The starting design is an antibody Fv, with heavy (HC) and light (LC) variable domains, set against a response regulator receiver domain-containing protein from Aureimonas. All structures and outcomes here are computed, and none has been tested at the bench. Residues are numbered sequentially along each chain, not by an antibody scheme.

Target: MIESPHLSGLAVLLVEDDPLIAGDTLEALEERGIAVTLARTFEEGRQAVERQRFQAAVIDIGLDEDRDALPLADTLQAAGVPFLFHTGLGERSALRSRFPRAPVCRKPCRPFHVVEGLRTVLAAAGRRSLAA

Starting design: VH: EVQLVESGAEVKKPGSSVKVSCMASGGILDSVAFSWVRQAPGQGLEWMGGIIPFLEYANYAQKFQGRVTITADASTSTVYMELSSLRSEDTAVYYCARSRFVERGGRYTNELDVWGQGTTVTVSS VL: QSALTQPASLSGSPGQSITISCSGSSSDFGAYNSVSWYQQHPGKAPKLIIYDFTKRPSGVSDRLSGSKSGTTASLTISGLQAEDEADYYCSSTDPNYVYVFGGGTKLTVL

Modelled complex:
Amino acid sequence: MIESPHLSGLAVLLVEDDPLIAGDTLEALEERGIAVTLARTFEEGRQAVERQRFQAAVIDIGLDEDRDALPLADTLQAAGVPFLFHTGLGERSALRSRFPRAPVCRKPCRPFHVVEGLRTVLAAAGRRSLAA
Amino acid sequence: EVQLVESGAEVKKPGSSVKVSCMASGGILDSVAFSWVRQAPGQGLEWMGGIIPFLEYANYAQKFQGRVTITADASTSTVYMELSSLRSEDTAVYYCARSRFVERGGRYTNELDVWGQGTTVTVSS
Amino acid sequence: QSALTQPASLSGSPGQSITISCSGSSSDFGAYNSVSWYQQHPGKAPKLIIYDFTKRPSGVSDRLSGSKSGTTASLTISGLQAEDEADYYCSSTDPNYVYVFGGGTKLTVL
């Protein structure tokens, strides 16, 4: 168990359909005390957001899944849930244009980089809350 | 040992733009982030913004929002800062600086541990 | 624009100890913020001397120490030497990589 006081106890949504990547990412997040809900499809992810509150999300998108990712990302943004994309090497300019402040961890990236992306979006959300 | 090497001094006219480069010998795709910090003559250090290249994420000080753009090019291990609509008060030394993502007892401290030599930008007619 | 307050100048004699204060808001000293100190000699780039309030990077003299109390961080230089004559800056940062610098302190060794 890696001690991460600013991450421990948080609820995070992970949308990832590749079982090896999901396993590695899940392990890295859980080692830091994060309660992870894994969704293997964007529809499962949307349903998860309807059932519980998350502090952040990590959304995998494939090269051909931009349309399916937009409804989930729009829902998260409307709910004030910060998120990052964990996506393949291809440029996804439509998502970048629509969500310019969301970090992008491009595969292959180490699970630690996903943790750092998560820390970054959570810090940005917390800073805005404190400033208000 | 990581070194940050900045581009050479520039003389610019008011209203123009400047783009300063910062080449990192340790690369930019490892767990690192970069900041741009400027220092006007006789003045203190002023953070302008930064970039986390492996997250494709940049953040800017409010004062510079809209005038500064920070980018990275992994193929050349180089970070860039572009400042537009230059005025005389933009005359300064521009430093790039690096921080690392190292977990120490569950904390990330983000200290700027390596600095470039500085790039003097002079804005005059 | 600095949100952290430092004295503009301080002076001391060789062998003395001197303390430079760095005061900020509660948000500058939040639970996940970290304060670092930088030393800058004339014409040179800043150099990291203290991080996370109290820690010294490898190669930095143990005459330099940092501390924190409430929303104030302090840098103490013991056994003052001529080479300590420089400008000193504190900086606060958070995990979102937003940095705030103090206005700087010019230290003169007489």
């Amino acid at each position: 168990m890696i001690e991460s006081p600013h991450l421990s106890g948080l609820a995070v949504l992970l949308v990832e359909d590749d079982p090896l990547i999901a396993g590695d990412t899940l392990e890295a997040l859980e080692e830091r005390g994060i309660a992870v809900t894994l969704a293997r499809t964007f529809e499962e992810g949307r349903q998860a957001v309807e059932r519980q509150r998350f502090q952040a999300a990590v959304i995998d998108i494939g090269l051909d899944e931009d349309r399916d990712a937009l409804p989930l990302a729009d829902t998260l943004q409307a709910a004030g849930v910060p998120f990052l994309f964990h996506t393949g090497l291809g440029e996804r300019s439509a998502l970048r244009s629509r969500f310019p402040r969301a970090p992008v961890c491009r595969k292959p990236c180490r699970p630690f980089h996903v943790v750092e992306g998560l820390r970054t979006v959570l810090a940005a959300a917390g800073r805005r809350s404190l400033a208000a | 040992e990581v070194q940050l090497v900045e581009s050479g001094a520039e003389v610019k006219k008011p209203g123009s733009s400047v783009k300063v480069s910062c080449m990192a010998s340790g690369g930019i795709l490892d767990s690192v982030a970069f900041s741009w910090v400027r220092q006007a003559p006789g003045q203190g250090l002023e953070w302008m913004g930064g970039i986390i290249p492996f997250l494709e994420y940049a953040n800017y000080a409010q004062k510079f929002q809209g005038r500064v753009t920070i980018t990275a090019d992994a193929s050349t291990s180089t970070v860039y800062m572009e400042l537009s609509s230059l005025r005389s008060e933009d005359t300064a030394v521009y430093y790039c600086a690096r921080s690392r993502f190292v977990e120490r007892g569950g904390r990330y401290t983000n200290e700027l541990d390596v600095w470039g030599q500085g790039t003097t930008v002079t804005v005059s007619s | 624009q600095s949100a952290l307050t430092q004295p503009a100048s301080l002076s001391g004699s060789p062998g003395q100890s001197i303390t430079i204060s760095c005061s900020g808001s509660s948000s500058d000293f939040g639970a996940y913020n970290s304060v670092s100190w930088y030393q800058q000699h004339p014409g040179k780039a800043p150099k990291l001397i203290i991080y996370d309030f109290t820690k010294r990077p490898s190669g930095v003299s143990d005459r330099l120490s940092g501390s924190k109390s409430g929303t104030t961080a302090s840098l103490t230089i013991s056994g003052l030497q001529a080479e300590d004559e420089a400008d000193y800056y504190c900086s606060s940062t958070d995990p979102n990589y937003v940095y705030v610098f103090g206005g700087g302190t010019k230290l003169t060794v007489l």

The Fv sits on the target helix running from Phe112 to Arg127 and on a neighbouring strand. In CDR-H2, HC Phe54, Leu55 and Tyr57 cover this surface, while HC Glu56 forms salt bridges with target Arg96 and Arg106. CDR-H3 lies against target Phe112 and Glu116, with HC Glu103 reaching target Arg32. CDR-H1 meets target Arg110 and His113, and CDR-L3 meets the helix's far end. Each variant is compared with the parent sequence, the best design up to that point.

LC D94A removes a CDR-L3 carboxylate that forms a salt bridge with target Arg127. The variant is predicted to bind better and becomes the parent sequence. LC Ala94 has no lasting target contact, while HC Leu55 gains packing on target Cys105. An exposed salt bridge may barely repay the cost of shedding water, and losing it may let the Fv settle differently.

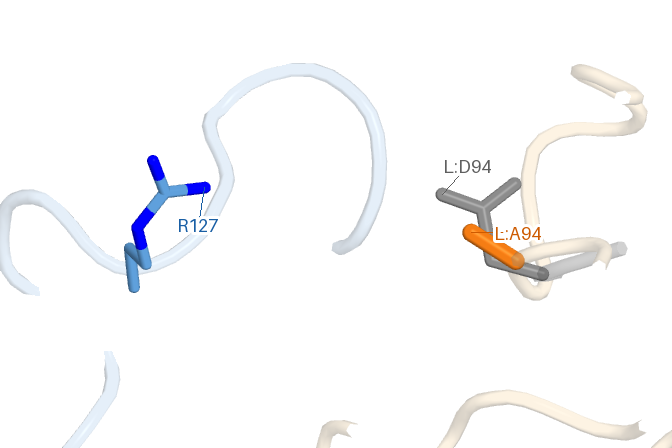
LC D94A near target Arg127, with the old side chain gray, the new one orange and the target blue. The close-ups each come from a single predicted structure, whose polar contacts are dashed; a bond that most other predictions lack is treated as absent in the text.

HC D30P/L55I alters two loops. In CDR-H1, Asp30 now only grazes target His113. In CDR-H2, Leu55 packs against target Pro103, Cys105 and Gly117 and makes a backbone-to-backbone hydrogen bond with Val104. The pair is predicted to destabilize the complex severely and is dropped. No reliable pose emerges. Proline restricts the backbone and isoleucine branches close to it, so either could disturb its loop, but their effects cannot be separated.

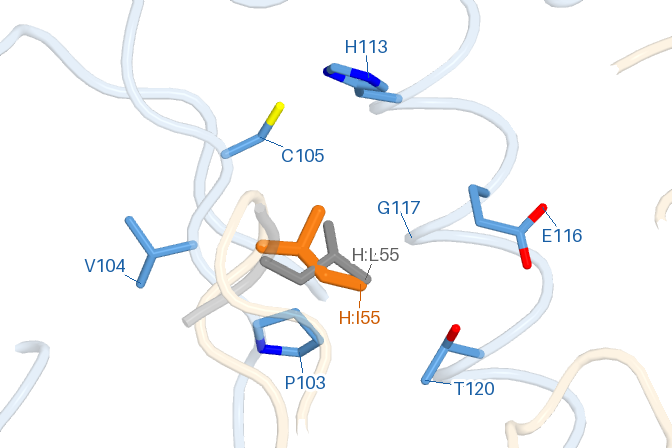
HC L55I with target Pro103, Val104, Cys105, His113, Glu116, Gly117 and Thr120.

HC S31Y puts an aromatic ring in place of a CDR-H1 serine that hydrogen-bonds to target His113. It is predicted to bind far worse and is not kept. The tyrosine hydrogen-bonds to target Arg110 and packs on Phe112 and His113. HC Phe101 also picks up target Phe112, but HC Leu55 loses target Pro103. Making room for the ring may pull CDR-H2 out of its seat.

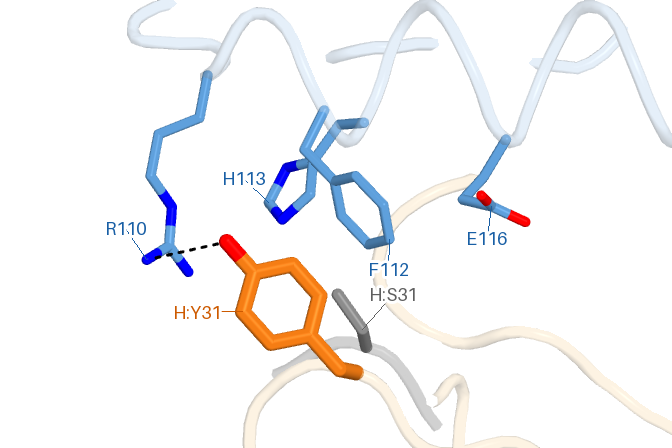
HC S31Y with target Arg110, Phe112, His113 and Glu116.

HC L55R changes only the leucine that rests on target Pro103, Cys105 and Gly117 and pairs with the Val104 backbone. This swap is expected to reduce affinity sharply, so the leucine stays. The model cannot place the variant with confidence. A long, charged side chain probably suits this snug, largely nonpolar site poorly. The earlier pair containing isoleucine is consistent with a demand for leucine's shape, though it does not prove one.

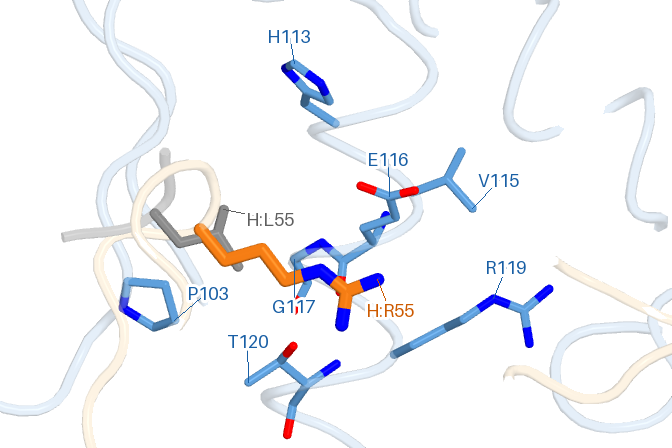
HC L55R, overlaid on the parent's pose, with target Pro103, His113, Glu116, Gly117 and Thr120.

HC Y108S shrinks a CDR-H3 tyrosine that hydrogen-bonds to target Glu116 and packs against Glu116 and Arg119. The swap is predicted to be helpful and joins the parent sequence. Serine only brushes target Glu116, but HC Ser31 gains a hydrogen bond to target Arg110 and HC Phe101 packs on target Phe112. Removing the ring plausibly lets neighbouring residues approach the helix more comfortably.

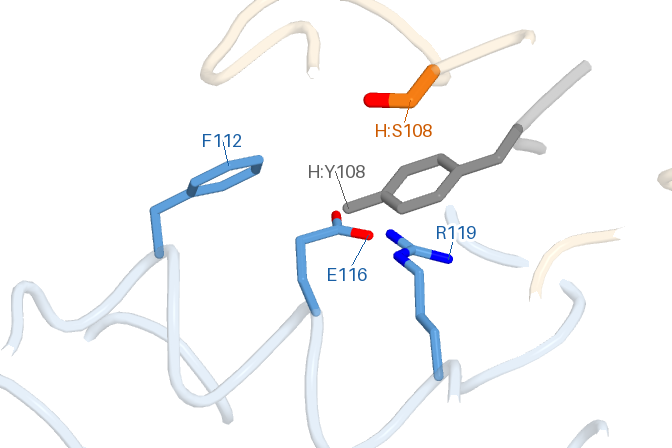
HC Y108S with target Phe112, Glu116 and Arg119.

HC S31D introduces a negative charge where the serine now hydrogen-bonds to target Arg110. Predicted binding is about the same, and the serine stays. Aspartate makes only slight contact with target Phe112 and forms no salt bridge with the arginine. Set beside the tyrosine result, this suggests that small size matters more here than a particular hydrogen bond.

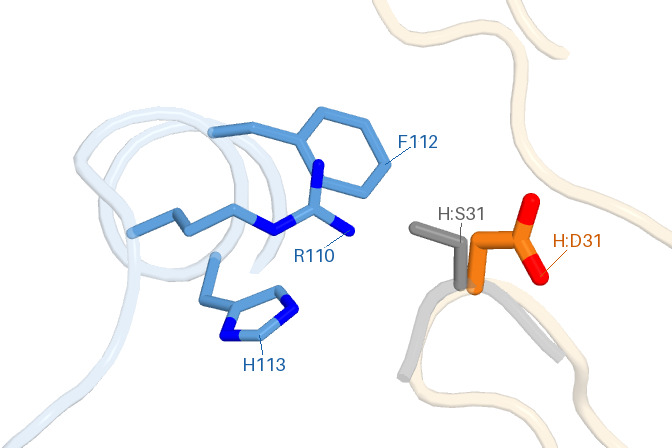
HC S31D with target Arg110, Phe112 and His113.

HC S31T/F54R replaces that same serine, bonded to target Arg110, along with a CDR-H2 phenylalanine lying on target His113 and Glu116. The variant is predicted to bind worse and is set aside. HC Thr31 packs on target Phe112, while HC Arg54 keeps His113 and hydrogen-bonds to the target backbone at Arg106 and Pro108. HC Gly106 and LC Tyr97 gain hydrogen bonds to target Glu3 and Glu116 respectively, but HC Glu56 loses its packing on target Val104. The new polar contacts may not make up for the lost aromatic surface, although neither swap is tested alone.

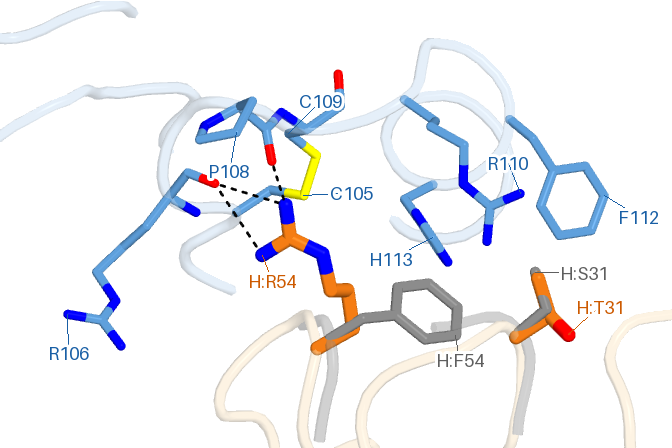
HC S31T/F54R with target Arg106, Pro108, Arg110, Phe112 and His113.

HC F101I/LC N96G changes both CDR3 loops. The phenylalanine packs on target Phe112 and Glu116, and the asparagine on target Ala123 and Ala124. Together the swaps are expected to enhance affinity, and both enter the parent sequence. Isoleucine keeps the ring's partners, while glycine sits only lightly against target Ala123 and Arg127. HC Leu55 now packs on target Glu116, HC Ser108 hydrogen-bonds to that glutamate, and the LC Pro95 backbone bonds to target Arg127. Less bulk may allow a closer fit along the helix, but the credit belongs to the pair.

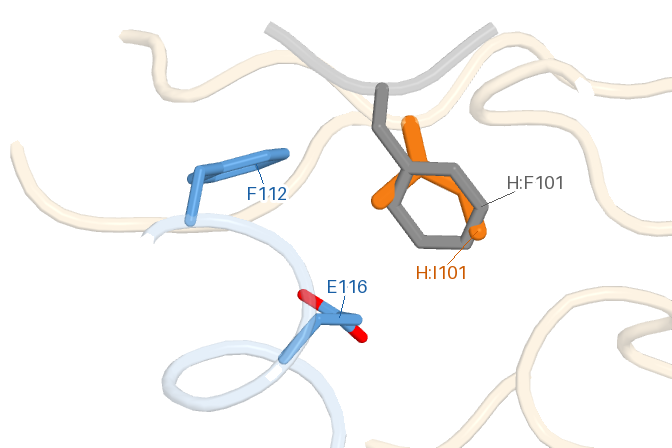
HC F101I with target Phe112 and Glu116.

LC V98D places an acid where a CDR-L3 valine packs against target Arg127. It is predicted to be harmless, with no clear gain, and is not adopted. Aspartate also packs on the arginine, without a salt bridge. LC Pro95 loses its backbone bond to that residue and gains packing on target Arg119, changes that may cancel.

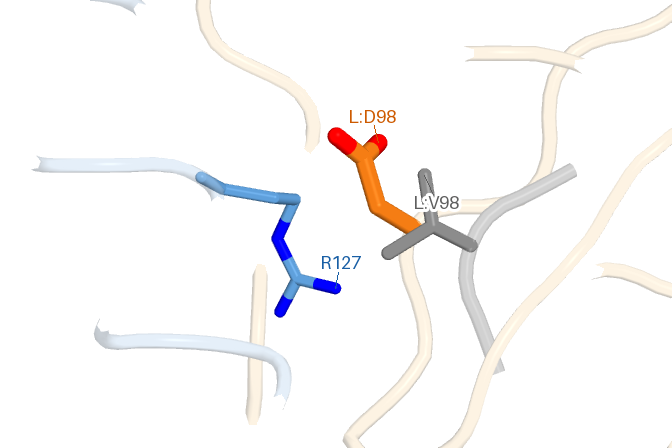
LC V98D with target Arg127.

LC V98Y tries a large ring at the same valine beside target Arg127. Expected affinity hardly moves, so valine remains. Tyrosine keeps the arginine contact, and LC Tyr32 adds one with target Pro5. Such different side chains faring alike suggests a roomy, exposed position.

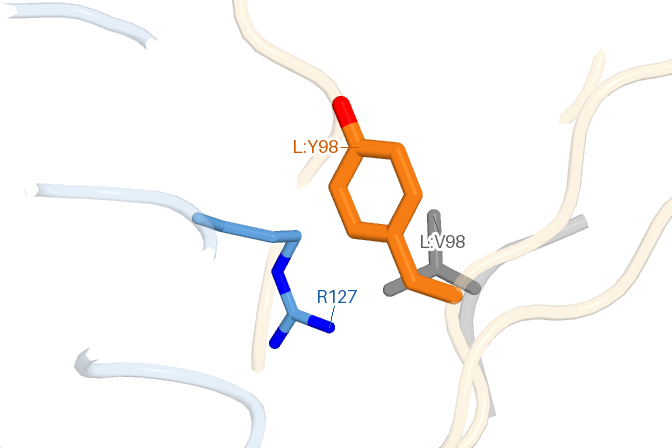
LC V98Y with target Arg127.

HC I52V shortens a CDR-H2 isoleucine that just reaches target Thr120. The swap is predicted neither to stabilize nor to destabilize the complex and is left out. Valine has no steady target contact. HC Leu55 loses target Pro103, while LC Tyr97 packs on and hydrogen-bonds to target Glu116, perhaps in compensation. Losing the Pro103 contact is therefore not always costly in the model.

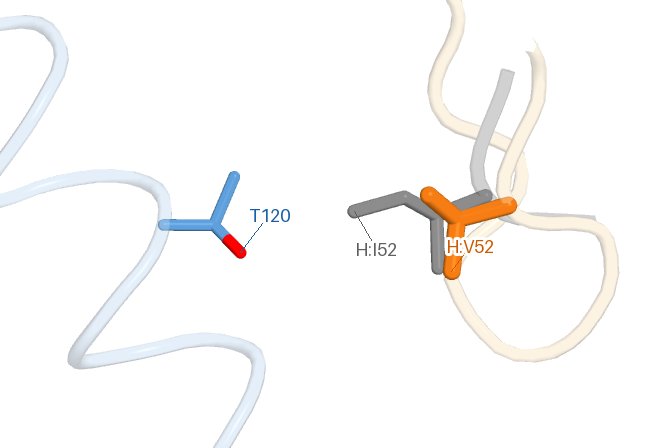
HC I52V with target Thr120.

LC F53V trims a CDR-L2 phenylalanine that has no persistent contact with the target. The variant is predicted to bind about as well as the parent sequence, which is retained. Valine is likewise out of reach, which probably explains the indifference, though LC Tyr32 gains packing on target Pro5.

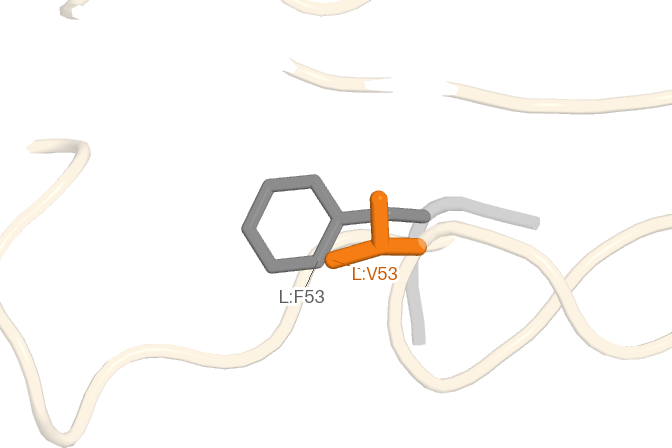
LC F53V, with no target residue near enough to draw.

LC Y97L replaces a CDR-L3 tyrosine that skims target Glu116. This swap is predicted to be neutral and is not carried forward. Leucine makes no steady target contact. Elsewhere, HC Glu56 and Gly106 gain backbone hydrogen bonds with target Arg96 and Ser4 respectively, and LC Tyr32 packs on target Ala123. The tyrosine's light touch seems dispensable.

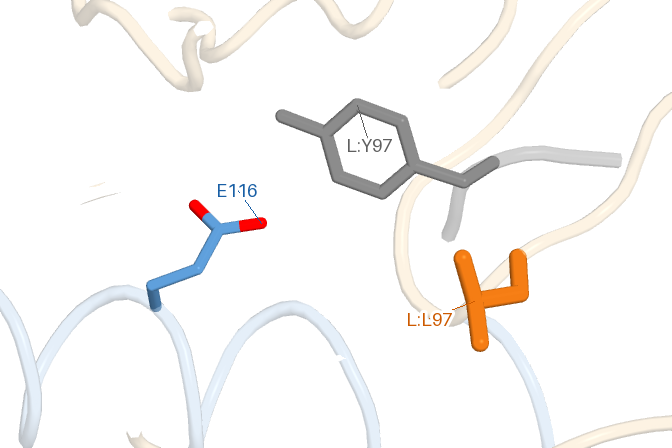
LC Y97L with target Glu116.

HC Y57K exchanges the CDR-H2 ring lying on target Pro103 and Thr120 for a flexible, positive side chain. It is predicted to be very harmful and is discarded. Lysine only grazes target Pro100 and Arg101. HC Leu55 loses its packing on target Glu116, and HC Glu56 its packing on target Arg106, although LC Pro95 and Tyr97 gain contacts with the helix. The ring likely braces CDR-H2, and a positive charge may be unwelcome among the target's arginines.

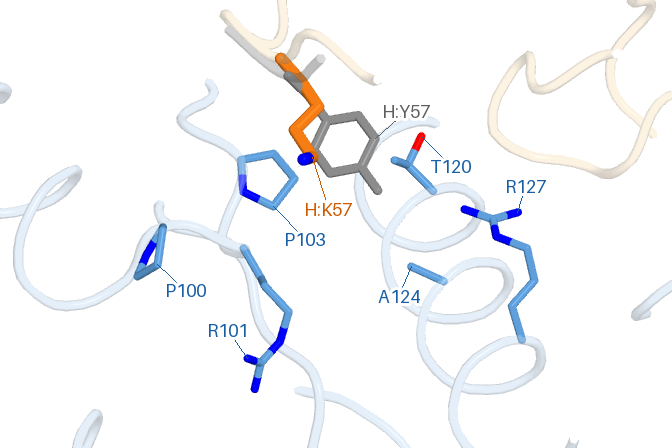
HC Y57K with target Pro100, Arg101, Pro103 and Thr120.

The best design overall carries HC F101I/Y108S and LC D94A/N96G. It is predicted to bind far better than the starting design, with a confidently modelled interface.

Final design: VH: EVQLVESGAEVKKPGSSVKVSCMASGGILDSVAFSWVRQAPGQGLEWMGGIIPFLEYANYAQKFQGRVTITADASTSTVYMELSSLRSEDTAVYYCARSRIVERGGRSTNELDVWGQGTTVTVSS VL: QSALTQPASLSGSPGQSITISCSGSSSDFGAYNSVSWYQQHPGKAPKLIIYDFTKRPSGVSDRLSGSKSGTTASLTISGLQAEDEADYYCSSTAPGYVYVFGGGTKLTVL

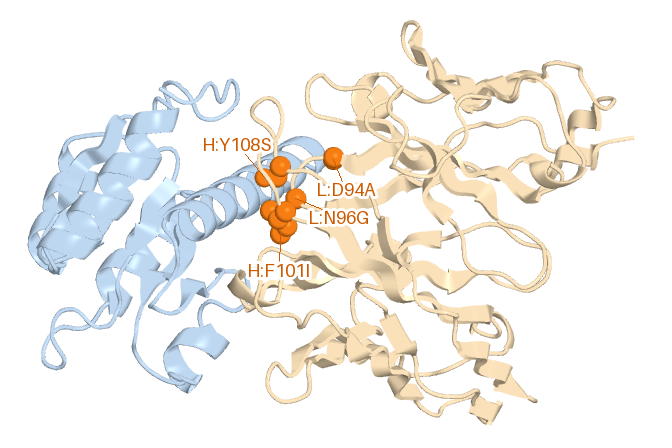
The final complex, with the target pale blue, the binder pale orange and side chains that differ from the start as orange spheres.

Against this target, the predictions favor a firmly seated CDR-H2. That means leucine at HC 55, its backbone paired with target Val104, and an aromatic ring at HC 57 over target Pro103 and Thr120. They probably favor a ring at HC 54 too. Every variant that puts a positive charge at one of these positions is predicted to bind worse. HC Glu56 and Glu103 form salt bridges with target arginines in the final model, though neither is varied.

Along the helix, the predictions favor modest side chains: a small polar residue at HC 31, serine at HC 108, alanine at LC 94, and isoleucine at HC 101 together with glycine at LC 96. HC 52 and LC 53, 97 and 98 tolerate the swaps tried. The things to avoid are a bulky ring at HC 31 or 108 and acids added merely because an arginine is nearby.